# Varying an antibody against a DUF503 protein

Our target was a DUF503 domain-containing protein from Actinomycetota. The site lay mainly along its beta strands and neighboring helices, where hydrophobic side chains sat among charged ones.

The target sequence: MPAFVCLIEVRLHLNDSHDLKGKRKLLHSLKAQLRQRFGASVAEVDGHDTWQRTTLVCALVGGGDVGRRADDLERHVEARCPDGCIFERDLLSLADIRG

The starting antibody Fv: VH: EVQLVQSGAEVKKPGSSVKVSCKASGGTFRNYAISWVRQAPGQGLEWMGGITPNFDIINYAQKFQGRVTITADESTSTAYMELSSLRSEDTAVYYCARAGKGRSSSFASWGQGTLVTVSS VL: NFMLTQPHSVSESPGKTVTISCTRSSGIIFGDGVYWYQQRPGSAPTTVIYRDDKRASGVPDRFSGSIDSSSNSASLTISGLKTEDEADYYCQSSSLIHRVIVFGGGTKLTVL

Predicted structure:
């Protein structure tokens, strides 16, 4: 059975966030949801340009359903960030990783 | 349903530069990636690069790195592609294309194309 | 860094079904999705299929897309062929890791 790693880069624009505390609370909640509902590993990796922008990297490990799980994760995020979500993903097999 | 309208055809000499514009109307501009794709006569489609204005992300295909500059003006909803050091093999129709919502690697809407002819 | 290979041309009679293949040379074809574009002579491309199997707005349901993970390939299938389907068809895929967008070489569909 083939195993895959799906990497999802999520770029968020958080309109009307005017302070760091509000941004942190929203992102904390979103990251917890992605971990809990989708089993994703999640890291925040960029947000230094403005208070309104951040980048999350998500990883899903699984079999043939991993693409569908990624679609569901993206739909969940999009519903909670209607003003600016950009998703990029890549799907890697063990062969792709070993080179 | 966004419409992409490009600037008119151009005739250029080798060694010069061309700047093609792509104006978006009927939709939100800054949240979508705009890519440039060219097609030489009788040839296929070739991706040149793209820009996502809201995130200040610009990517160029390796073949064009150093010769192509892609910019956007959010106040006029217009993207630009400038190709320098033109050669005869740069003769092509240049298309802009806008990505679908939430992606930068798709092409949901296409401009009408701009013929650039490079001849001496 | 990968290539997408399509047949150079295909032909079929009106009313019949044609399938155009698109094979990715390395990396997984169904990662960020496969897109299909139609280009009639003298016209700009238009999007037919996005993200593997979803039809763009206004595209008839006789157009369909599919993925075969075992062969690392995508297919565009057009049933009930009409003469207006005569066009060039391009597949497209991408790679986040290599930061590249790649088109297939294109397939000329002739409807006889």
């Amino acid at each position: 059975m083939p195993a895959f790693v799906c990497l999802i880069e999520v770029r968020l624009h958080l309109n009307d966030s005017h302070d760091l505390k509000g941004k942190r609370k929203l992102l904390h909640s979103l990251k917890a949801q992605l971990r809990q509902r989708f089993g994703a590993s999640v890291a925040e990796v960029d947000g230094h340009d403005t208070w309104q922008r951040t980048t999350l990297v998500c990883a899903l490990v699984g079999g043939g359903d991993v693409g569908r799980r990624a679609d569901d994760l993206e739909r969940h995020v999009e519903a909670r960030c209607p003003d600016g979500c950009i998703f990029e993903r890549d799907l890697l097999s063990l062969a792709d990783i070993r080179g | 349903e966004v419409q992409l309208v490009q600037s008119g055809a151009e005739v250029k000499k080798p060694g010069s530069s061309v700047k093609v514009s792509c104006k978006a109307s009927g939709g939100t501009f800054r949240n979508y990636a705009i890519s440039w794709v060219r097609q030489a006569p009788g040839q296929g489609l070739e991706w040149m690069g793209g820009i996502t204005p809201n995130f200040d992300i610009i990517n160029y295909a390796q073949k064009f790195q150093g010769r192509v500059t892609i910019t956007a003006d959010e106040s006029t909803s217009t993207a630009y592609m400038e190709l320098s050091s033109l050669r005869s093999e740069d003769t092509a129709v240049y298309y802009c294309a806008r990505a679908g919502k939430g992606r930068s690697s798709s092409f949901a809407s296409w401009g009408q194309g701009t013929l650039v002819t490079v001849s001496s | 860094n990968f290539m997408l290979t399509q047949p150079h041309s295909v032909s079929e009679s009106p009313g019949k079904t044609v399938t155009i293949s698109c094979t990715r040379s390395s990396g997984i074809i169904f990662g960020d999705g496969v897109y299909w574009y139609q280009q009639r002579p003298g016209s700009a491309p238009t999007t037919v299929i996005y993200r593997d199997d979803k039809r763009a707005s206004g595209v008839p349901d006789r157009f369909s897309g599919s993925i075969d993970s075992s062969s690392n390939s995508a297919s565009l299938t057009i049933s009930g062929l009409k003469t207006e389907d005569e066009a060039d068809y391009y597949c497209q895929s991408s790679s986040l890791i290599h930061r590249v967008i790649v088109f297939g070489g294109g397939t000329k569909l002739t409807v006889l």

All structures here were modeled, and every effect on binding was a computed estimate, never tested experimentally. I'll label antibody residues HC for heavy chain or LC for light chain, numbered sequentially along each; unlabeled residues belong to the target. The parent sequence means the best design so far.

## 1. HC D56W and HC R103Q

We began with two charged residues: HC Asp56 in CDR-H2 formed a salt bridge with Arg53, and HC Arg103 in CDR-H3 formed one with Glu74. The predicted outcome was a large loss of affinity. No reliable pose emerged. Removing both bridges plausibly contributed, but neither mutation could be blamed individually.

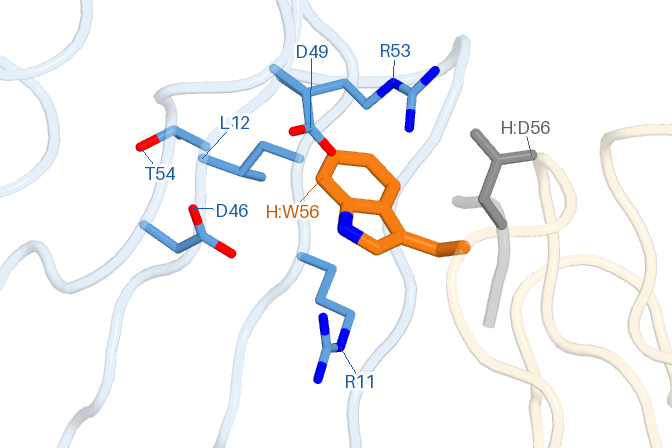
HC D56W near target Arg11, Asp49 and Arg53, with the variant laid onto the parent's pose (old side chain gray, new orange, target blue). Here and below, any dashes link polar atoms that lie close in one sampled model; the discussion ignores those that don't recur across predictions.

## 2. HC N54L

HC Asn54 in CDR-H2 rested against His13. Once it became leucine, the predicted interaction with the target was strengthened. Leucine kept that contact and its backbone hydrogen-bonded to Arg53, although LC Phe30 lost contact with Phe4. A nonpolar side chain may have suited the histidine ring better. This variant became the parent sequence.

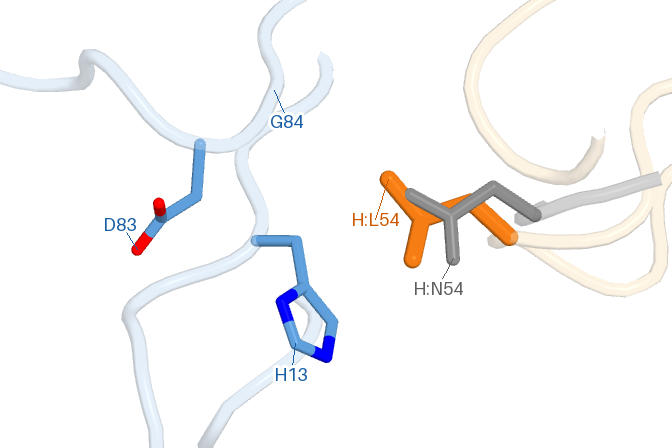
HC N54L beside target His13, Asp83 and Gly84.

## 3. HC F55I and HC R103K

HC Phe55 in CDR-H2 nestled among Arg11, Leu12, His13 and Ile86, while HC Arg103 bridged to Glu74 and hydrogen-bonded to the Phe87 backbone. The computed consequence for complex formation was a large loss. The antibody could not be placed with confidence. Hydrophobicity and charge were conserved, suggesting that shape mattered at one or both positions.

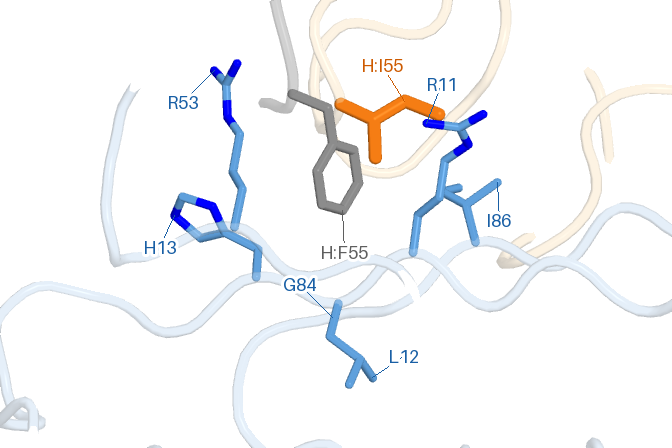
HC F55I among target Arg11, Leu12, His13 and Ile86.

## 4. HC F55L

Here only the HC Phe55 ring changed, in that same cluster. For leucine, the prediction was a loss of affinity. It still reached Arg11, His13 and Ile86, but not Leu12, and a new contact between LC Leu96 and Leu7 did not compensate. Leucine probably filled the space less completely than the ring.

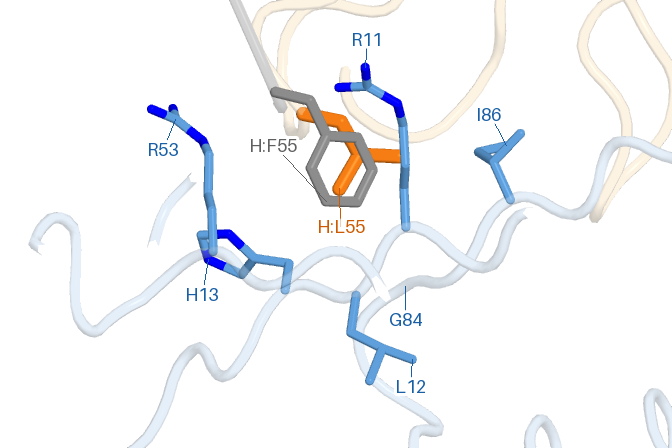
HC F55L with target Arg11, Leu12, His13 and Ile86.

## 5. LC I28F

Over in CDR-L1, LC Ile28 leaned on Phe4 and Leu91. With phenylalanine there, the modeled interaction was undermined. The ring kept both partners and added Ser93; LC Phe30 regained Phe4, while LC Ile97 lost Leu7. The added bulk may have shifted how the light chain sat.

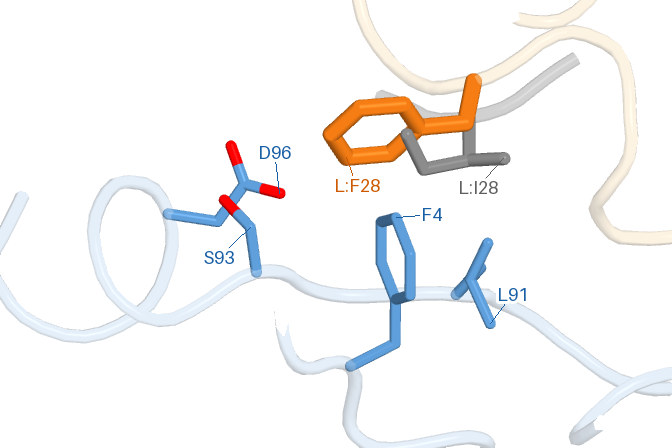
LC I28F near target Phe4, Leu91, Ser93 and Asp96.

## 6. HC F55I

This variant put isoleucine alone in place of the ring touching Arg11, Leu12, His13 and Ile86. The expected consequence for complex formation was a large loss. Again there was no dependable pose, so this mutation was damaging even without HC R103K. Isoleucine branches closer to the backbone than leucine and perhaps fitted more awkwardly.

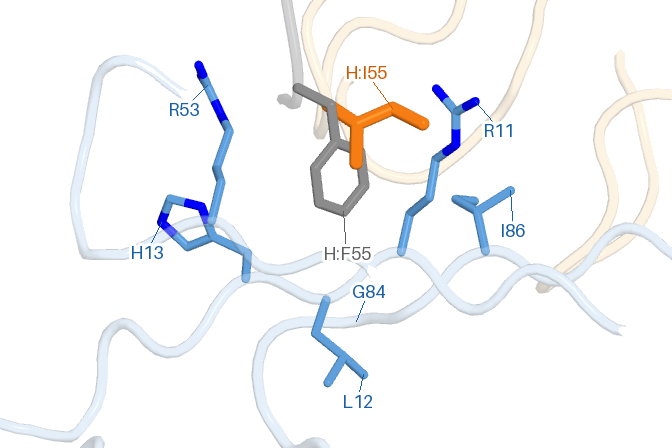
HC F55I surrounded by target Arg11, Leu12, His13 and Ile86.

## 7. HC I57V and LC I28G

HC Ile57 in CDR-H2 lay against Arg11, and LC Ile28 against Phe4 and Leu91. For this pair, the predicted outcome was a gain of affinity. Valine retained Arg11. Glycine traded side-chain packing for backbone hydrogen bonds to Asp96 and the Leu91 backbone, and LC Leu96 picked up Leu7.

Removing bulk may have let CDR-L1 approach more closely, consistent with phenylalanine's poorer showing, though neither mutation was tested alone. Both entered the parent sequence.

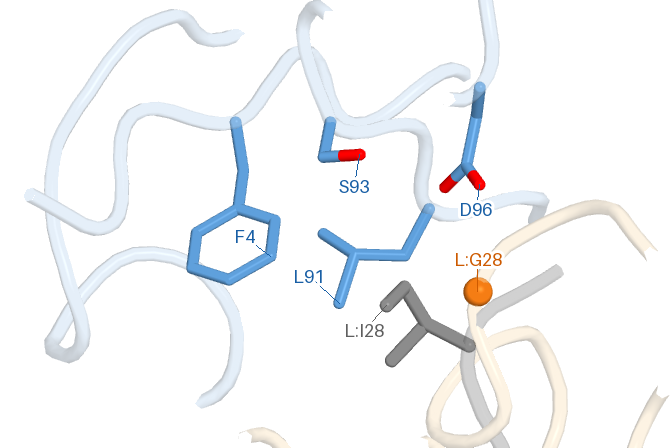
LC I28G beside target Phe4, Leu91, Ser93 and Asp96.

## 8. HC F55E

HC Phe55 now touched Arg53 as well as Arg11, Leu12, His13 and Ile86. Once it became glutamate, the predicted interaction was severely undermined. Glutamate made a salt bridge with Arg11 and a backbone hydrogen bond to Arg53, but left Leu12, His13 and Ile86, while HC Val57 lost Arg11. Charge pairing apparently could not replace the ring's packing.

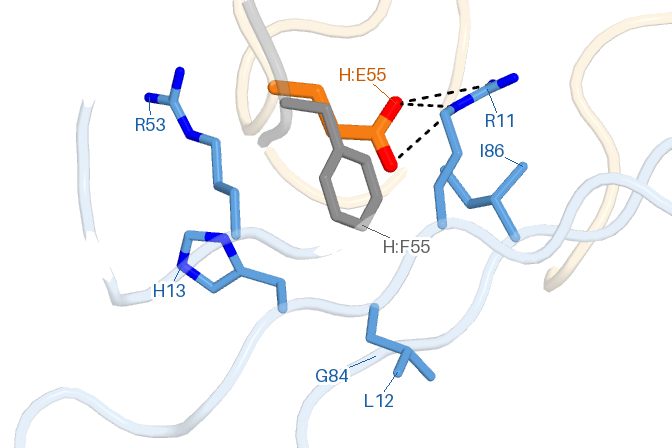
HC F55E among target Arg11, His13, Arg53 and Ile86.

## 9. HC S104W and LC F30I

HC Ser104 in CDR-H3 hydrogen-bonded to Glu88, and LC Phe30 in CDR-L1 rested on Leu91. The computed consequence for complex formation was a loss. Tryptophan both hydrogen-bonded to Glu88 and lay against it, while isoleucine retained Leu91. These contacts did not explain the decline or identify which mutation caused it.

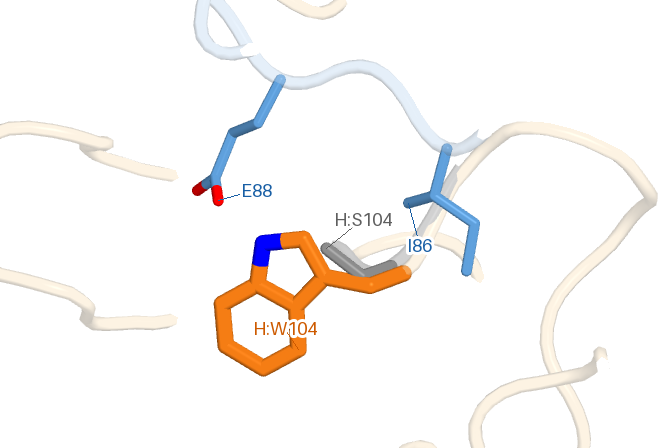
HC S104W next to target Ile86 and Glu88.

## 10. HC S104P

This mutation removed the hydroxyl of HC Ser104, the hydrogen-bond partner of Glu88. The prediction was a gain of affinity. Proline gave up that bond and settled against Ile86 and Glu88. Its compact ring probably suited this stretch of strand, and may also have stiffened the loop. It joined the parent sequence.

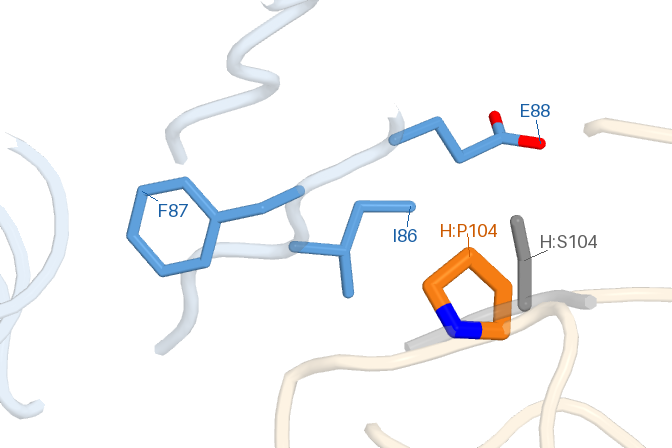
HC S104P alongside target Ile86, Phe87 and Glu88.

## 11. LC S26N

LC Ser26 in CDR-L1 only grazed Asp96. With asparagine in place, the modeled interaction remained about as strong as in the parent sequence. Asparagine was equally peripheral, which likely explained the tolerance, although LC Asp32 lost its contact with Glu88. Serine stayed.

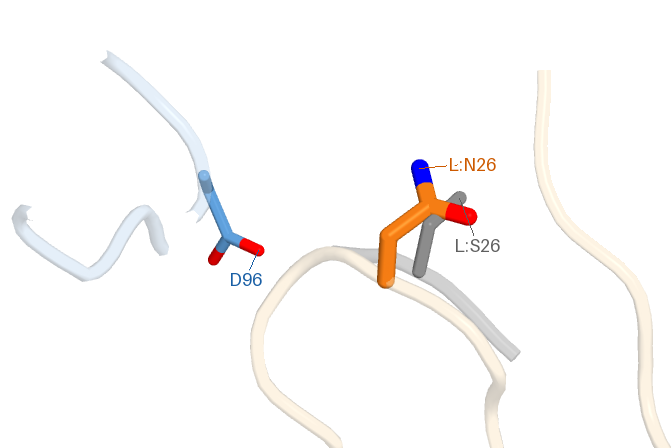
LC S26N near target Asp96.

## 12. LC G31W

LC Gly31, further along CDR-L1, made glancing contact with Arg89 and Leu91. The predicted consequence for complex formation was a large loss. Tryptophan merely brushed Leu91. Its neighbor LC Asp32 lost both its Glu88 contact and its hydrogen bond to the Arg89 backbone, and LC Leu96 stopped packing against Asp90. The large indole probably pushed these loops off the strand.

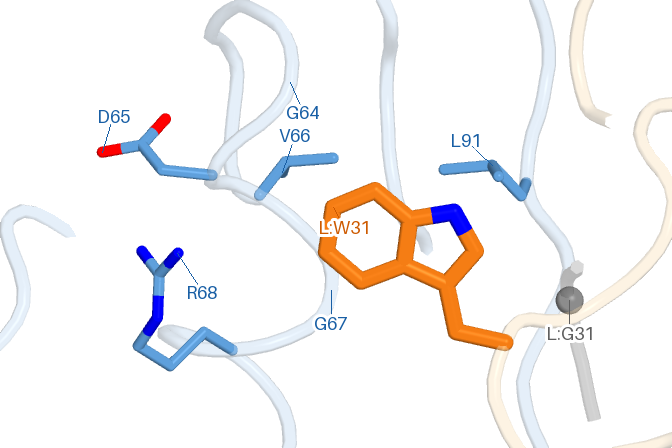
LC G31W near target Gly67, Arg68 and Leu91, with the parent laid onto the variant's pose.

## 13. LC S95L

LC Ser95 in CDR-L3 hydrogen-bonded to Asp90. For leucine, the expected outcome was a loss of affinity. It only skimmed Asp90 and Leu92. LC Arg24 also lost its salt bridge to Asp90, and LC Gly28 exchanged its backbone bond with Leu91 for one with Asp96. A small polar residue seemed to support the network around this carboxylate.

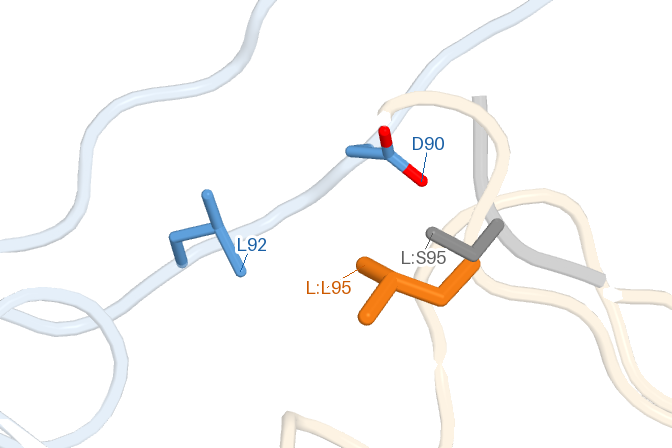
LC S95L beside target Asp90 and Leu92.

## 14. HC L54I

HC Leu54 lay on His13, its backbone hydrogen-bonded to Arg53. Once isoleucine replaced it, the predicted interaction was essentially preserved. Both contacts remained, suggesting that either branching pattern supplied suitable nonpolar surface. The parent sequence kept leucine.

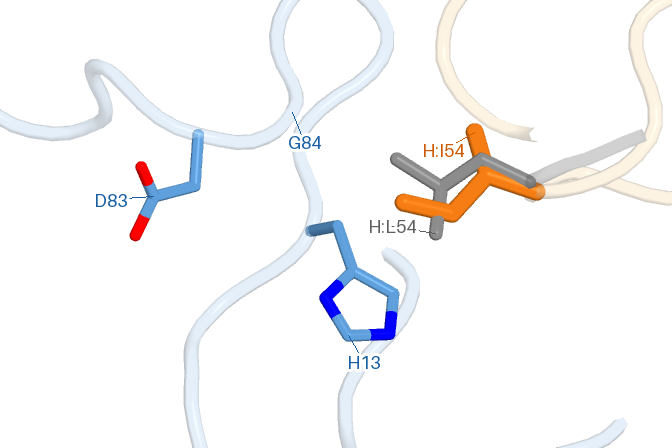
HC L54I near target His13, Asp83 and Gly84.

## 15. HC K101Y

HC Lys101 in CDR-H3 had no persistent partner on the target. The modeled consequence of tyrosine for complex formation was a large loss. It made only faint contact with Glu78, Gly84 and Cys85, leaving the result unexplained. Altered loop shape or long-range electrostatics were possibilities.

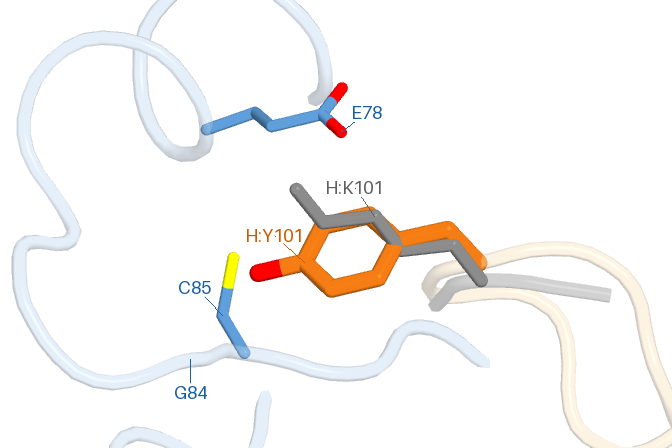
HC K101Y with target Glu78, Gly84 and Cys85.

## 16. HC F55V and LC R51E

HC Phe55 contacted Arg11, Leu12, His13 and Ile86, while LC Arg51 in CDR-L2 formed salt bridges with Asp71 and Glu74. The predicted outcome was a large loss of affinity. Valine kept only Arg11 and Ile86, and glutamate found no lasting partner. New contacts from HC Thr52 and HC Leu54 to Ile86 did not compensate. Reduced packing and charge reversal beside an acidic helix could both have contributed.

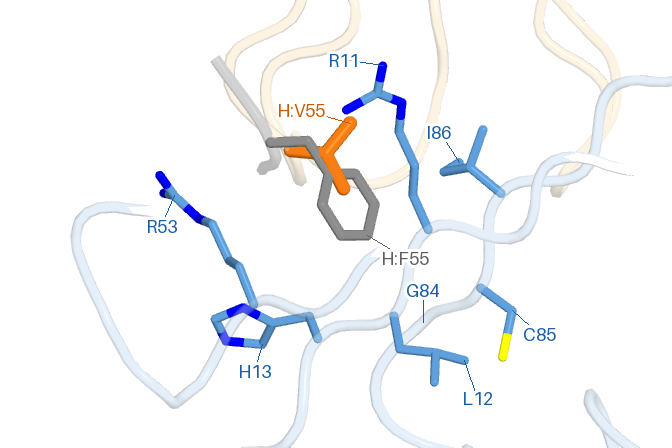
HC F55V among target Arg11, Leu12, His13 and Ile86.

## What this target wanted from a binder

The best design was variant 10, carrying HC N54L, HC I57V, HC S104P and LC I28G. Its predicted binding was far better than the start's, with moderate confidence in the modeled interface.

Its sequence: VH: EVQLVQSGAEVKKPGSSVKVSCKASGGTFRNYAISWVRQAPGQGLEWMGGITPLFDVINYAQKFQGRVTITADESTSTAYMELSSLRSEDTAVYYCARAGKGRPSSFASWGQGTLVTVSS VL: NFMLTQPHSVSESPGKTVTISCTRSSGGIFGDGVYWYQQRPGSAPTTVIYRDDKRASGVPDRFSGSIDSSSNSASLTISGLKTEDEADYYCQSSSLIHRVIVFGGGTKLTVL

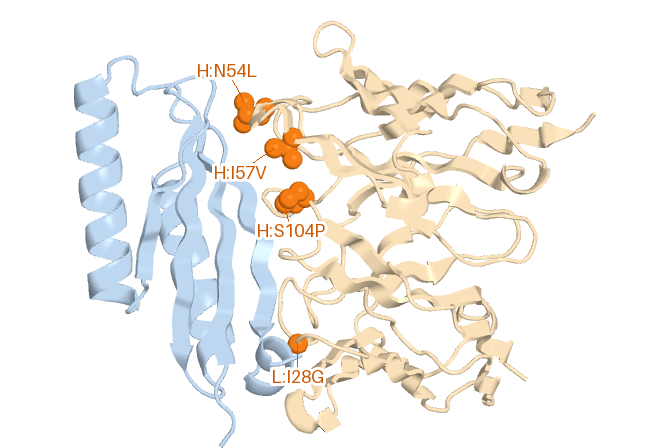
The whole final complex, with the target pale blue, the antibody pale orange and side chains differing from the start as orange spheres.

On the heavy chain, the predictions favored the aromatic HC Phe55 against Arg11, Leu12, His13 and Ile86, flanked by leucine or isoleucine at HC 54, with valine acceptable at HC 57. They also favored the compact HC Pro104 over Ile86 and Glu88.

On the light chain, they favored small residues near the strand from Arg89 to Leu92: glycine at LC 31, probably glycine at LC 28, and a hydrogen-bonding serine at LC 95. The best design also kept HC Arg103 and LC Arg51 facing the acidic helix, though neither was varied alone.

The predictions argued against replacing the HC Phe55 ring with aliphatic or acidic side chains, crowding CDR-L1, putting leucine at LC 95, or swapping HC Lys101 for tyrosine. An extra contact, even a salt bridge, was no guarantee of better predicted binding.